# Nanobody variants against a bacterial FAD-binding protein

The target was a bacterial FAD-binding FR-type domain-containing protein.

Target sequence: MRIRLKERRHETADVTSFVFDLGGQQLEYRPGQILNYELDALSFPDERGNRRHFSISSSPTEEGIVMFTTRIRGSGFKETLRQAPIGYELTCETPEGEFILQQGETRLRHVFIAGGIGVTPYRSILRYSADMYEPLNVLMLYFNRSSADIIFRQELESMARQMPTFSLVNVLTEPEEGWKGEQGKLDYTILHKWIPSPDGLLFWVSGAPSMVGACRELLEQMGAKEQNIRTDRFMGY

Starting nanobody, numbered sequentially rather than by an antibody scheme: QVQLVESGGGLVQAGGSLRLSCAASGSIRSFILTGWYRQAPGKQRELVAAIVFGGFINYADSVKGRFTLSRDNAKNTVYLQMNSLKPEDTAVYYCNVYDTGEYWGQGTQVTVSS

The two are predicted to dock like this:
Amino acid sequence: MRIRLKERRHETADVTSFVFDLGGQQLEYRPGQILNYELDALSFPDERGNRRHFSISSSPTEEGIVMFTTRIRGSGFKETLRQAPIGYELTCETPEGEFILQQGETRLRHVFIAGGIGVTPYRSILRYSADMYEPLNVLMLYFNRSSADIIFRQELESMARQMPTFSLVNVLTEPEEGWKGEQGKLDYTILHKWIPSPDGLLFWVSGAPSMVGACRELLEQMGAKEQNIRTDRFMGY
Amino acid sequence: QVQLVESGGGLVQAGGSLRLSCAASGSIRSFILTGWYRQAPGKQRELVAAIVFGGFINYADSVKGRFTLSRDNAKNTVYLQMNSLKPEDTAVYYCNVYDTGEYWGQGTQVTVSS
């Protein structure tokens, strides 16, 4: 499918959302899925090539567009898109991935655990729930270094205010003076504070591979069953 | 901004009872976490009891069966009923809430004499 760059949104100092116009075409995807993108050429060639996959950060309810959100760190792919003119054309493929709500799961109680850019599938899921008026019972524990690093902060806080079933806890390791949110790292103490028992909960973990591995181990030590822990690892730099 | 006012602390003999109250300036129904922590001299602040996500009440093992956490949403007040008090319960008790950030009361002293 051919799509065109419509907008770049500056989310944080080094995180950008790329919004693509579907040109009247339909892209059928479920919140939490990934999409593969292929550039015709790199303006900044490197050995990683012209093809990447990203979690879809848009919701299907955001008609006529698809969006991904990524940290810009000098890859040829990302730098090419960062400098591309509006209307720049590229190829996307069929959506894939199973980091999604299954039928009947909207009635369950969910715990979303995110590290940094790992928030992107959750933005898609939460935006969909909000726009469809389908309440999702969620506690989100969102880990970052500082408040300046919190991607989608205003939107997530707005959704938490509008949806009584969505609770948001921002956890910072290096907060600035005057920070009122949670402080600490992803460890047993923080998890047990907010999740005294894993019973009846469906856990979602999204972030860097080391964070996902550590979180899974902690949840299992707390008594969460393997079938109730979902993971999404952000290995595509 | 959330403001919290604790009351109900004081001196009591071992085996006695006290009821702590915490009045909040905002609606406590919207708080993700509402509860009590305590700090004895020379020790770290520790959880006593809190209402958390899903309506579960998380009690410290040392107070289970003796302390009861409750809330009155109409009065925006959370209560800690403390029964069968022991000298080791002596501490400053802090009301604690979380909505978009964490807020603490000024603390109320509880002293249990042997």

All structures and binding changes described here were predicted by computation, not measured.

## CDR1 and CDR2 at the target's strands

The first variant combined I32->W in the binder's CDR1 with F53->T in CDR2. When these were introduced into the starting design, predicted binding was greatly weakened. I32 had rested against target S167, V169 and W194, and F53 against target N137, V138 and L139. The variant could not be placed reliably, so its contacts were unknown. Crowding by tryptophan or loss of the phenyl ring could have been responsible, and the starting sequence remained the working design.

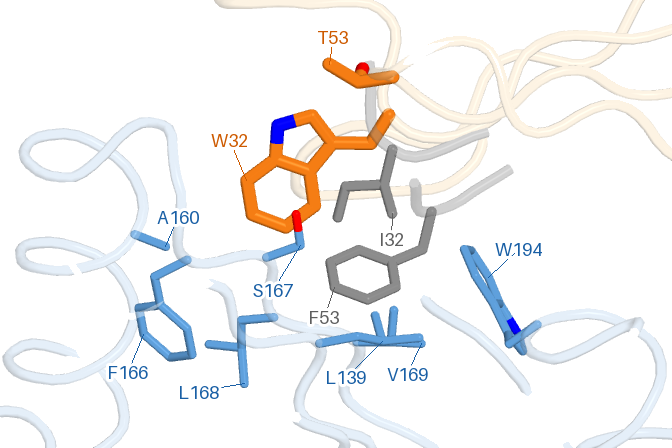
I32->W and F53->T laid onto the starting pose, with old side chains gray, new ones orange, and target residues including L139, S167, V169 and W194 blue. Here and below, any dashes link polar atoms that lie close in one sampled model; only those that persist from model to model count as bonds in the text.

The next replacement was F53->W alone. Its effect on predicted binding was a large improvement. Tryptophan kept the contacts with target N137, V138 and L139 and also reached R109, V111 and L201. Binder F56 gained contacts with target P196 and S197, while binder E102 lost its salt bridge to target K193. The larger ring probably covered this largely nonpolar patch of strand and loop more fully. This variant became the working design.

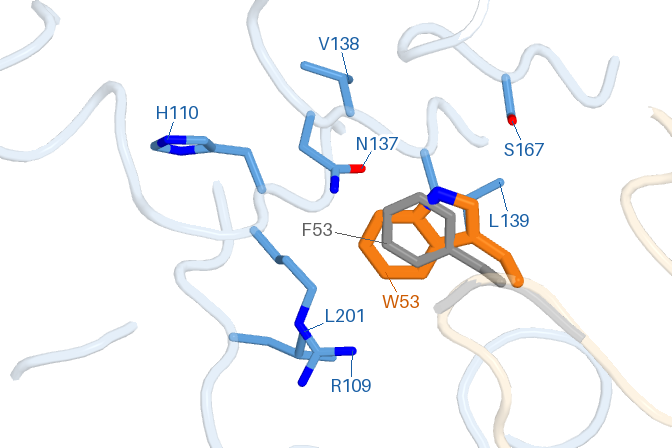
F53->W beside target R109, N137, V138, L139 and L201.

## Around target R109, W194 and K180

I32->P and L33->H in CDR1 came together with F56->R in CDR2. Here the replacements sharply lowered predicted binding. P32 lost target V169, whereas H33 kept leucine's contacts with target K193 and W194. F56 had lain against target R109, P196 and S197; R56 retained P196 and hydrogen-bonded to the target D199 backbone, but put a positive charge near R109. Binder Y98 also lost its hold on target E182, although binder E102 regained its salt bridge. Charge repulsion and a proline-distorted loop were both plausible causes, and nothing was kept.

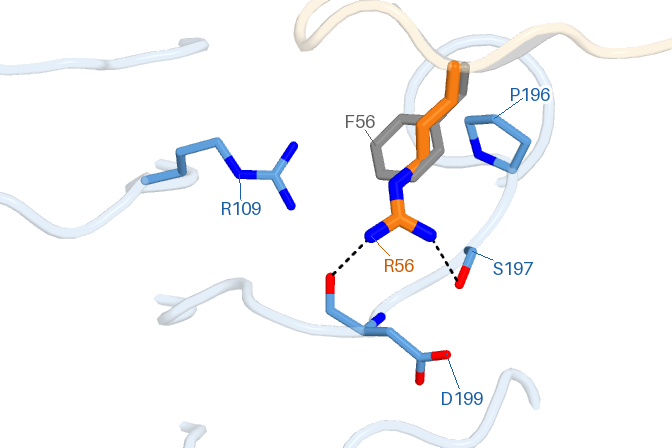
F56->R near target R109, P196, S197 and D199.

When G54->P and F56->Y in CDR2 and G101->L in CDR3 were introduced into the working design, modelled binding was much weaker. P54 leaned on target R109 in place of glycine's backbone hydrogen bond to it. Y56 kept target P196 and bonded to the D199 backbone, but left R109 and S197. L101 settled against target K180, which glycine had only grazed. Binder V52 gained target W194, and binder W53 lost target N137. Proline may have strained CDR2, though its share was not isolated. The variant was set aside.

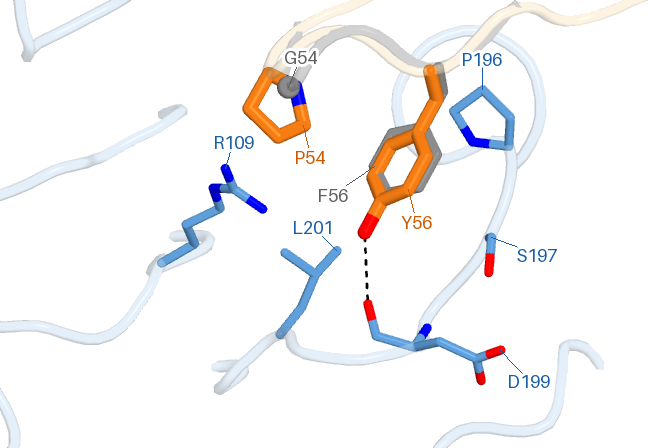
G54->P and F56->Y with target R109, P196, S197 and D199.

The effect of E102->S in CDR3 on computed binding, judged against the working design, was neutral. Both residues made the same backbone-to-backbone hydrogen bond with target K180, which probably explained why the side chain mattered little. Contacts from binder L33 to target K193 and from binder Y98 to target E182 lapsed without evident cost. The working design retained E102.

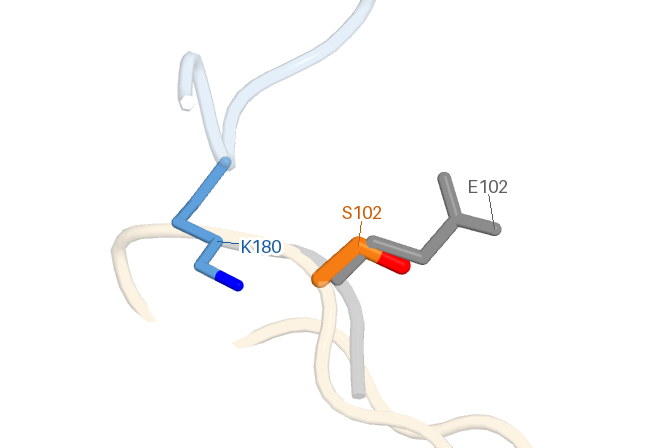
E102->S next to target K180.

G54->L was then tried alone. Here the replacement lowered predicted binding. Leucine lay against target R109, but the backbone hydrogen bond to that residue disappeared, and binder W53 lost target N137. In this setting the new side-chain contact apparently did not repay those losses, and G54 stayed.

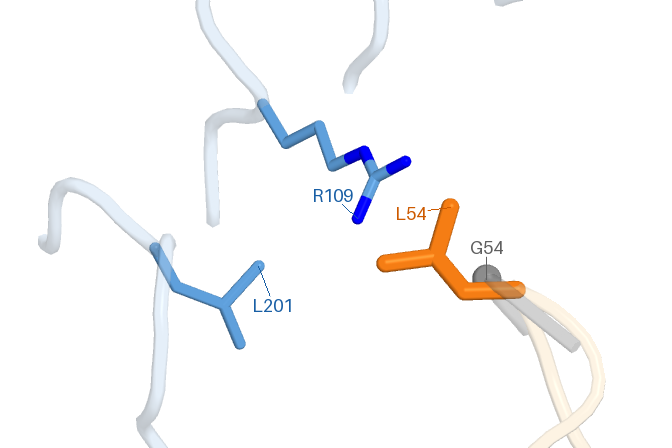
G54->L near target R109 and L201.

When V52->Y and W53->F in CDR2 were introduced with G101->L, binding was predicted to be greatly weakened. V52 had touched target P196, W53 had covered the patch around target L139, and G101 had skimmed target K180 and G181. No dependable arrangement of the new complex emerged. Undoing the earlier tryptophan gain probably contributed, but the starting design had docked with F53, so the other replacements likely mattered too. None was carried forward.

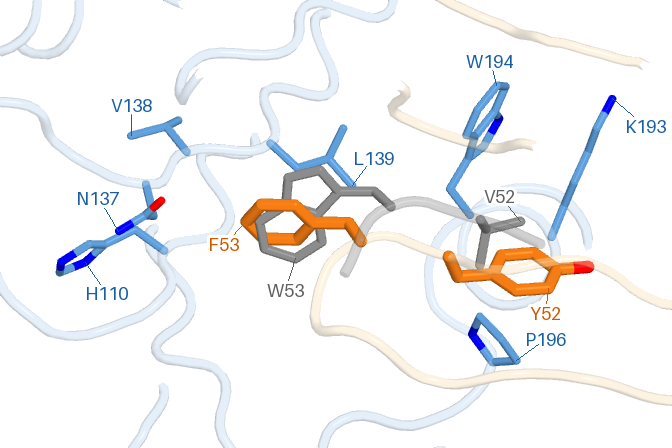
V52->Y and W53->F with target N137, V138, L139, W194 and P196.

Another variant spanned the CDRs with L33->V, G54->D and T100->L. Its effect on predicted binding was a reduction. The shorter V33 kept target W194 but lost K193, and D54 traded the backbone hydrogen bond to target R109 for a salt bridge. T100 had only brushed target G181, whereas L100 reached E157, R161 and L168. Binder I32 lost target V169, and binder W53 lost target R109 and N137 while gaining a hydrogen bond to the W194 backbone. The losses in CDR1 and CDR2 may have outweighed the new contacts, and the working design stood.

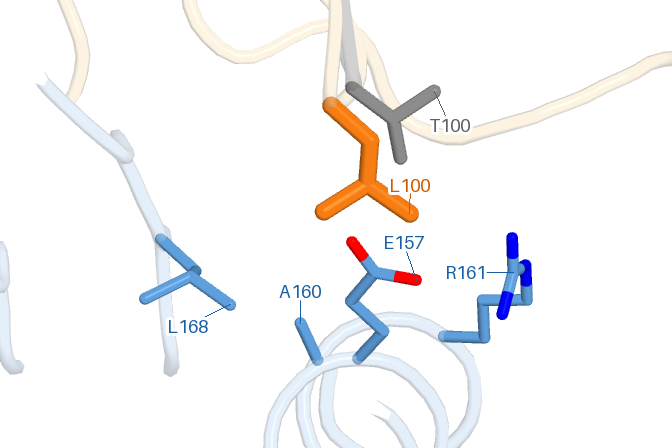
T100->L beside target E157, A160, R161 and L168.

G54->L returned alongside F56->M and, in CDR3, D99->R. Here the combination raised predicted binding. L54 again exchanged the backbone bond for side-chain contact with target R109, while M56 kept only P196 of phenylalanine's target partners. R99, like the aspartate before it, hardly met target L168. Binder N58 gained a hydrogen bond to the target H192 backbone, while binder I32 and W53 lost target V169 and N137, respectively.

Since G54->L alone had been unfavorable, the gain presumably depended on M56, R99 or both, though the contacts did not clearly explain it. All three replacements entered the working design.

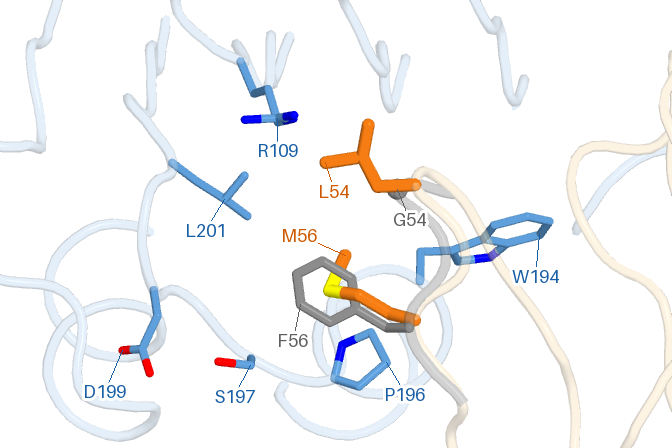
G54->L and F56->M among target R109, P196, S197 and L201.

## CDR3 position 98

When Y98->H was introduced into the working design, predicted binding was weakened. Tyrosine had sat among target V169, G181, E182 and W194 and hydrogen-bonded to the E182 backbone. Histidine kept G181, E182 and W194 but lost V169 and the hydrogen bond, suggesting that its smaller ring could not span the site. Y98 was retained.

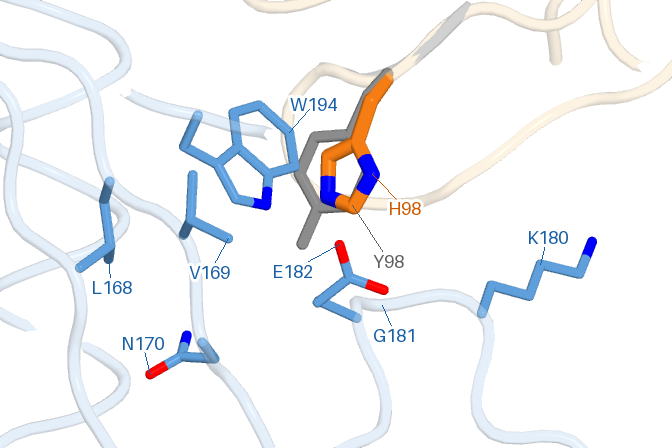
Y98->H among target V169, G181, E182 and W194.

The effect of Y98->E on modelled binding was a large reduction. Glutamate still touched target W194 and formed a salt bridge with K193, but it gave up V169, G181 and the backbone hydrogen bond, and brought its negative charge close to target E182. The salt bridge apparently could not offset the lost ring and the repulsion, and the replacement was dropped.

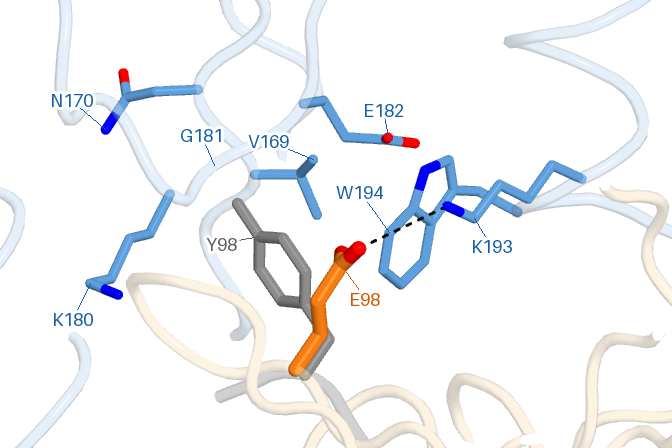
Y98->E with target V169, E182, K193 and W194.

Y98->M followed. Here computed binding fell steeply. Methionine reached target E182 and W194, but lost V169, G181 and the hydrogen bond. Because an uncharged chain also fared poorly, while histidine cost less, a flat ring seemed to matter at this site. The working design was unchanged.

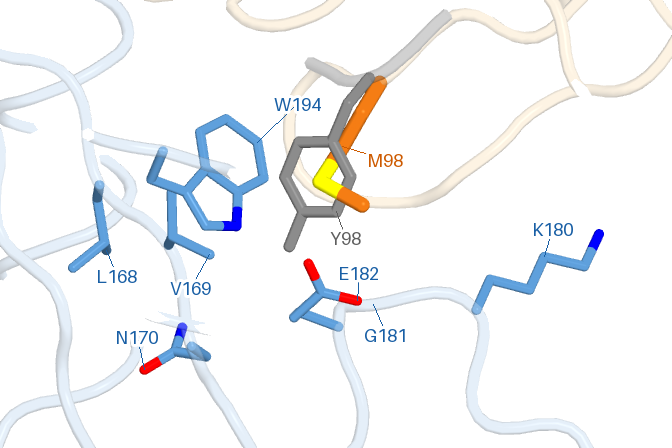
Y98->M with target V169, G181, E182 and W194.

## Binder positions 54, 30 and 100

When L54->T was introduced into the working design, predicted binding was greatly weakened. Threonine touched target R109 just as leucine had, binder M56 gained target S197, and binder E102 recovered its salt bridge to target K193. These contacts did not explain the drop. A side chain branched close to the backbone may have suited the loop poorly, and L54 stayed.

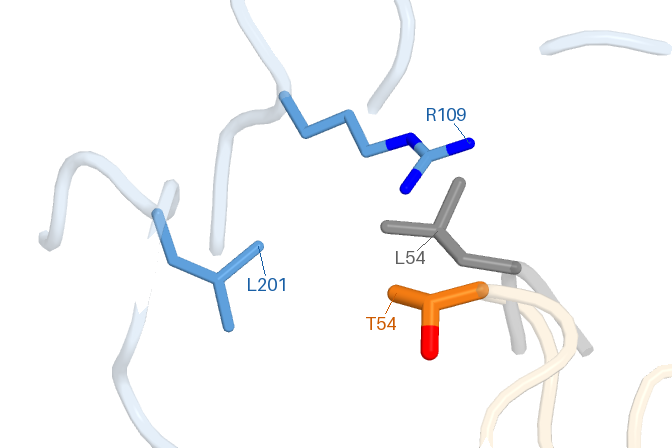
L54->T near target R109 and L201.

S30->R in CDR1 was paired with T100->L in CDR3. Their effect on predicted binding, judged against the working design, was an improvement. Neither serine nor arginine at position 30 made lasting contact with the target. Where T100 had only brushed target G181, L100 lay against helix residues E157 and R161 and strand residue L168, and binder M56 gained target S197.

Leucine plausibly suited target L168 and the nonpolar stems of the charged helix residues. It was never tried alone, however, and had also appeared in an unfavorable combination, so the credit belonged to the pair. Both replacements were kept.

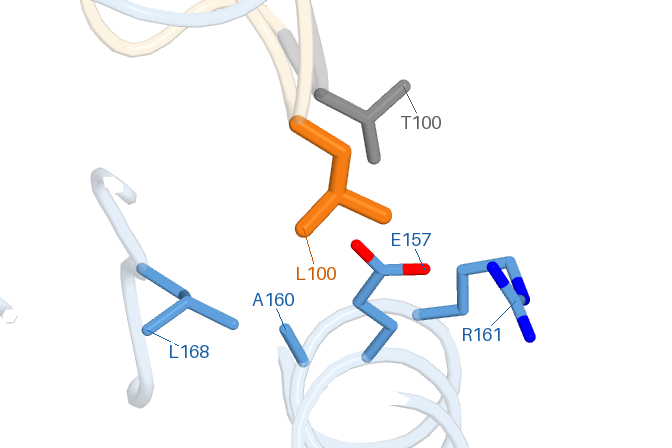
T100->L against target E157, A160, R161 and L168.

## The whole interface

The best design carried S30->R, F53->W, G54->L, F56->M, D99->R and T100->L. It had a confidently modelled interface and was predicted to bind far better than the start.

Final sequence: QVQLVESGGGLVQAGGSLRLSCAASGSIRRFILTGWYRQAPGKQRELVAAIVWLGMINYADSVKGRFTLSRDNAKNTVYLQMNSLKPEDTAVYYCNVYRLGEYWGQGTQVTVSS

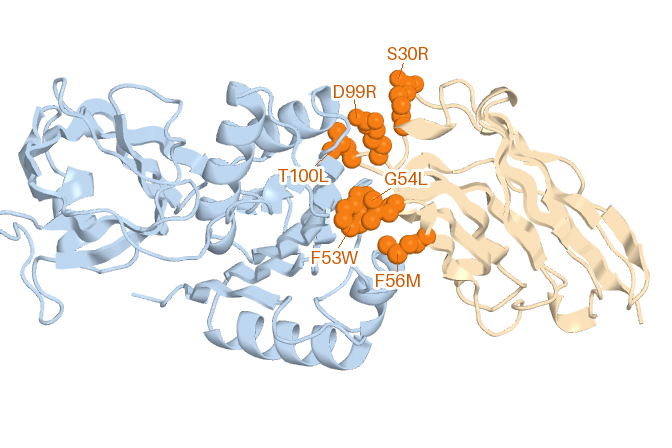
The final complex, with the target pale blue, the binder pale orange and side chains that differ from the start as orange spheres.

The predictions favored aromatic anchors at binder positions 53 and 98: tryptophan across target R109, V111, V138, L139 and L201, and tyrosine against target V169, G181 and W194 with a hydrogen bond to the E182 backbone. Around them, nonpolar binder I32 and L33 covered target W194, and binder V52 and M56 covered target P196. Hydrogen bonds ran from binder framework Y37 to target K193, from binder N58 to the target H192 and K193 backbone, and between the backbones of binder position 102 and target K180. Leucine at binder positions 54 and 100 and methionine at 56 were favored only within combinations.

The predictions argued against smaller, acidic or nonaromatic residues at binder position 98, a smaller ring at 53, and threonine at 54. With less certainty, because they came in groups, they also disfavored tryptophan or proline at 32, tyrosine at 52, proline at 54, and arginine at 56 beside target R109. Overall, they favored preserving the aromatic anchors and their nonpolar surroundings over adding salt bridges.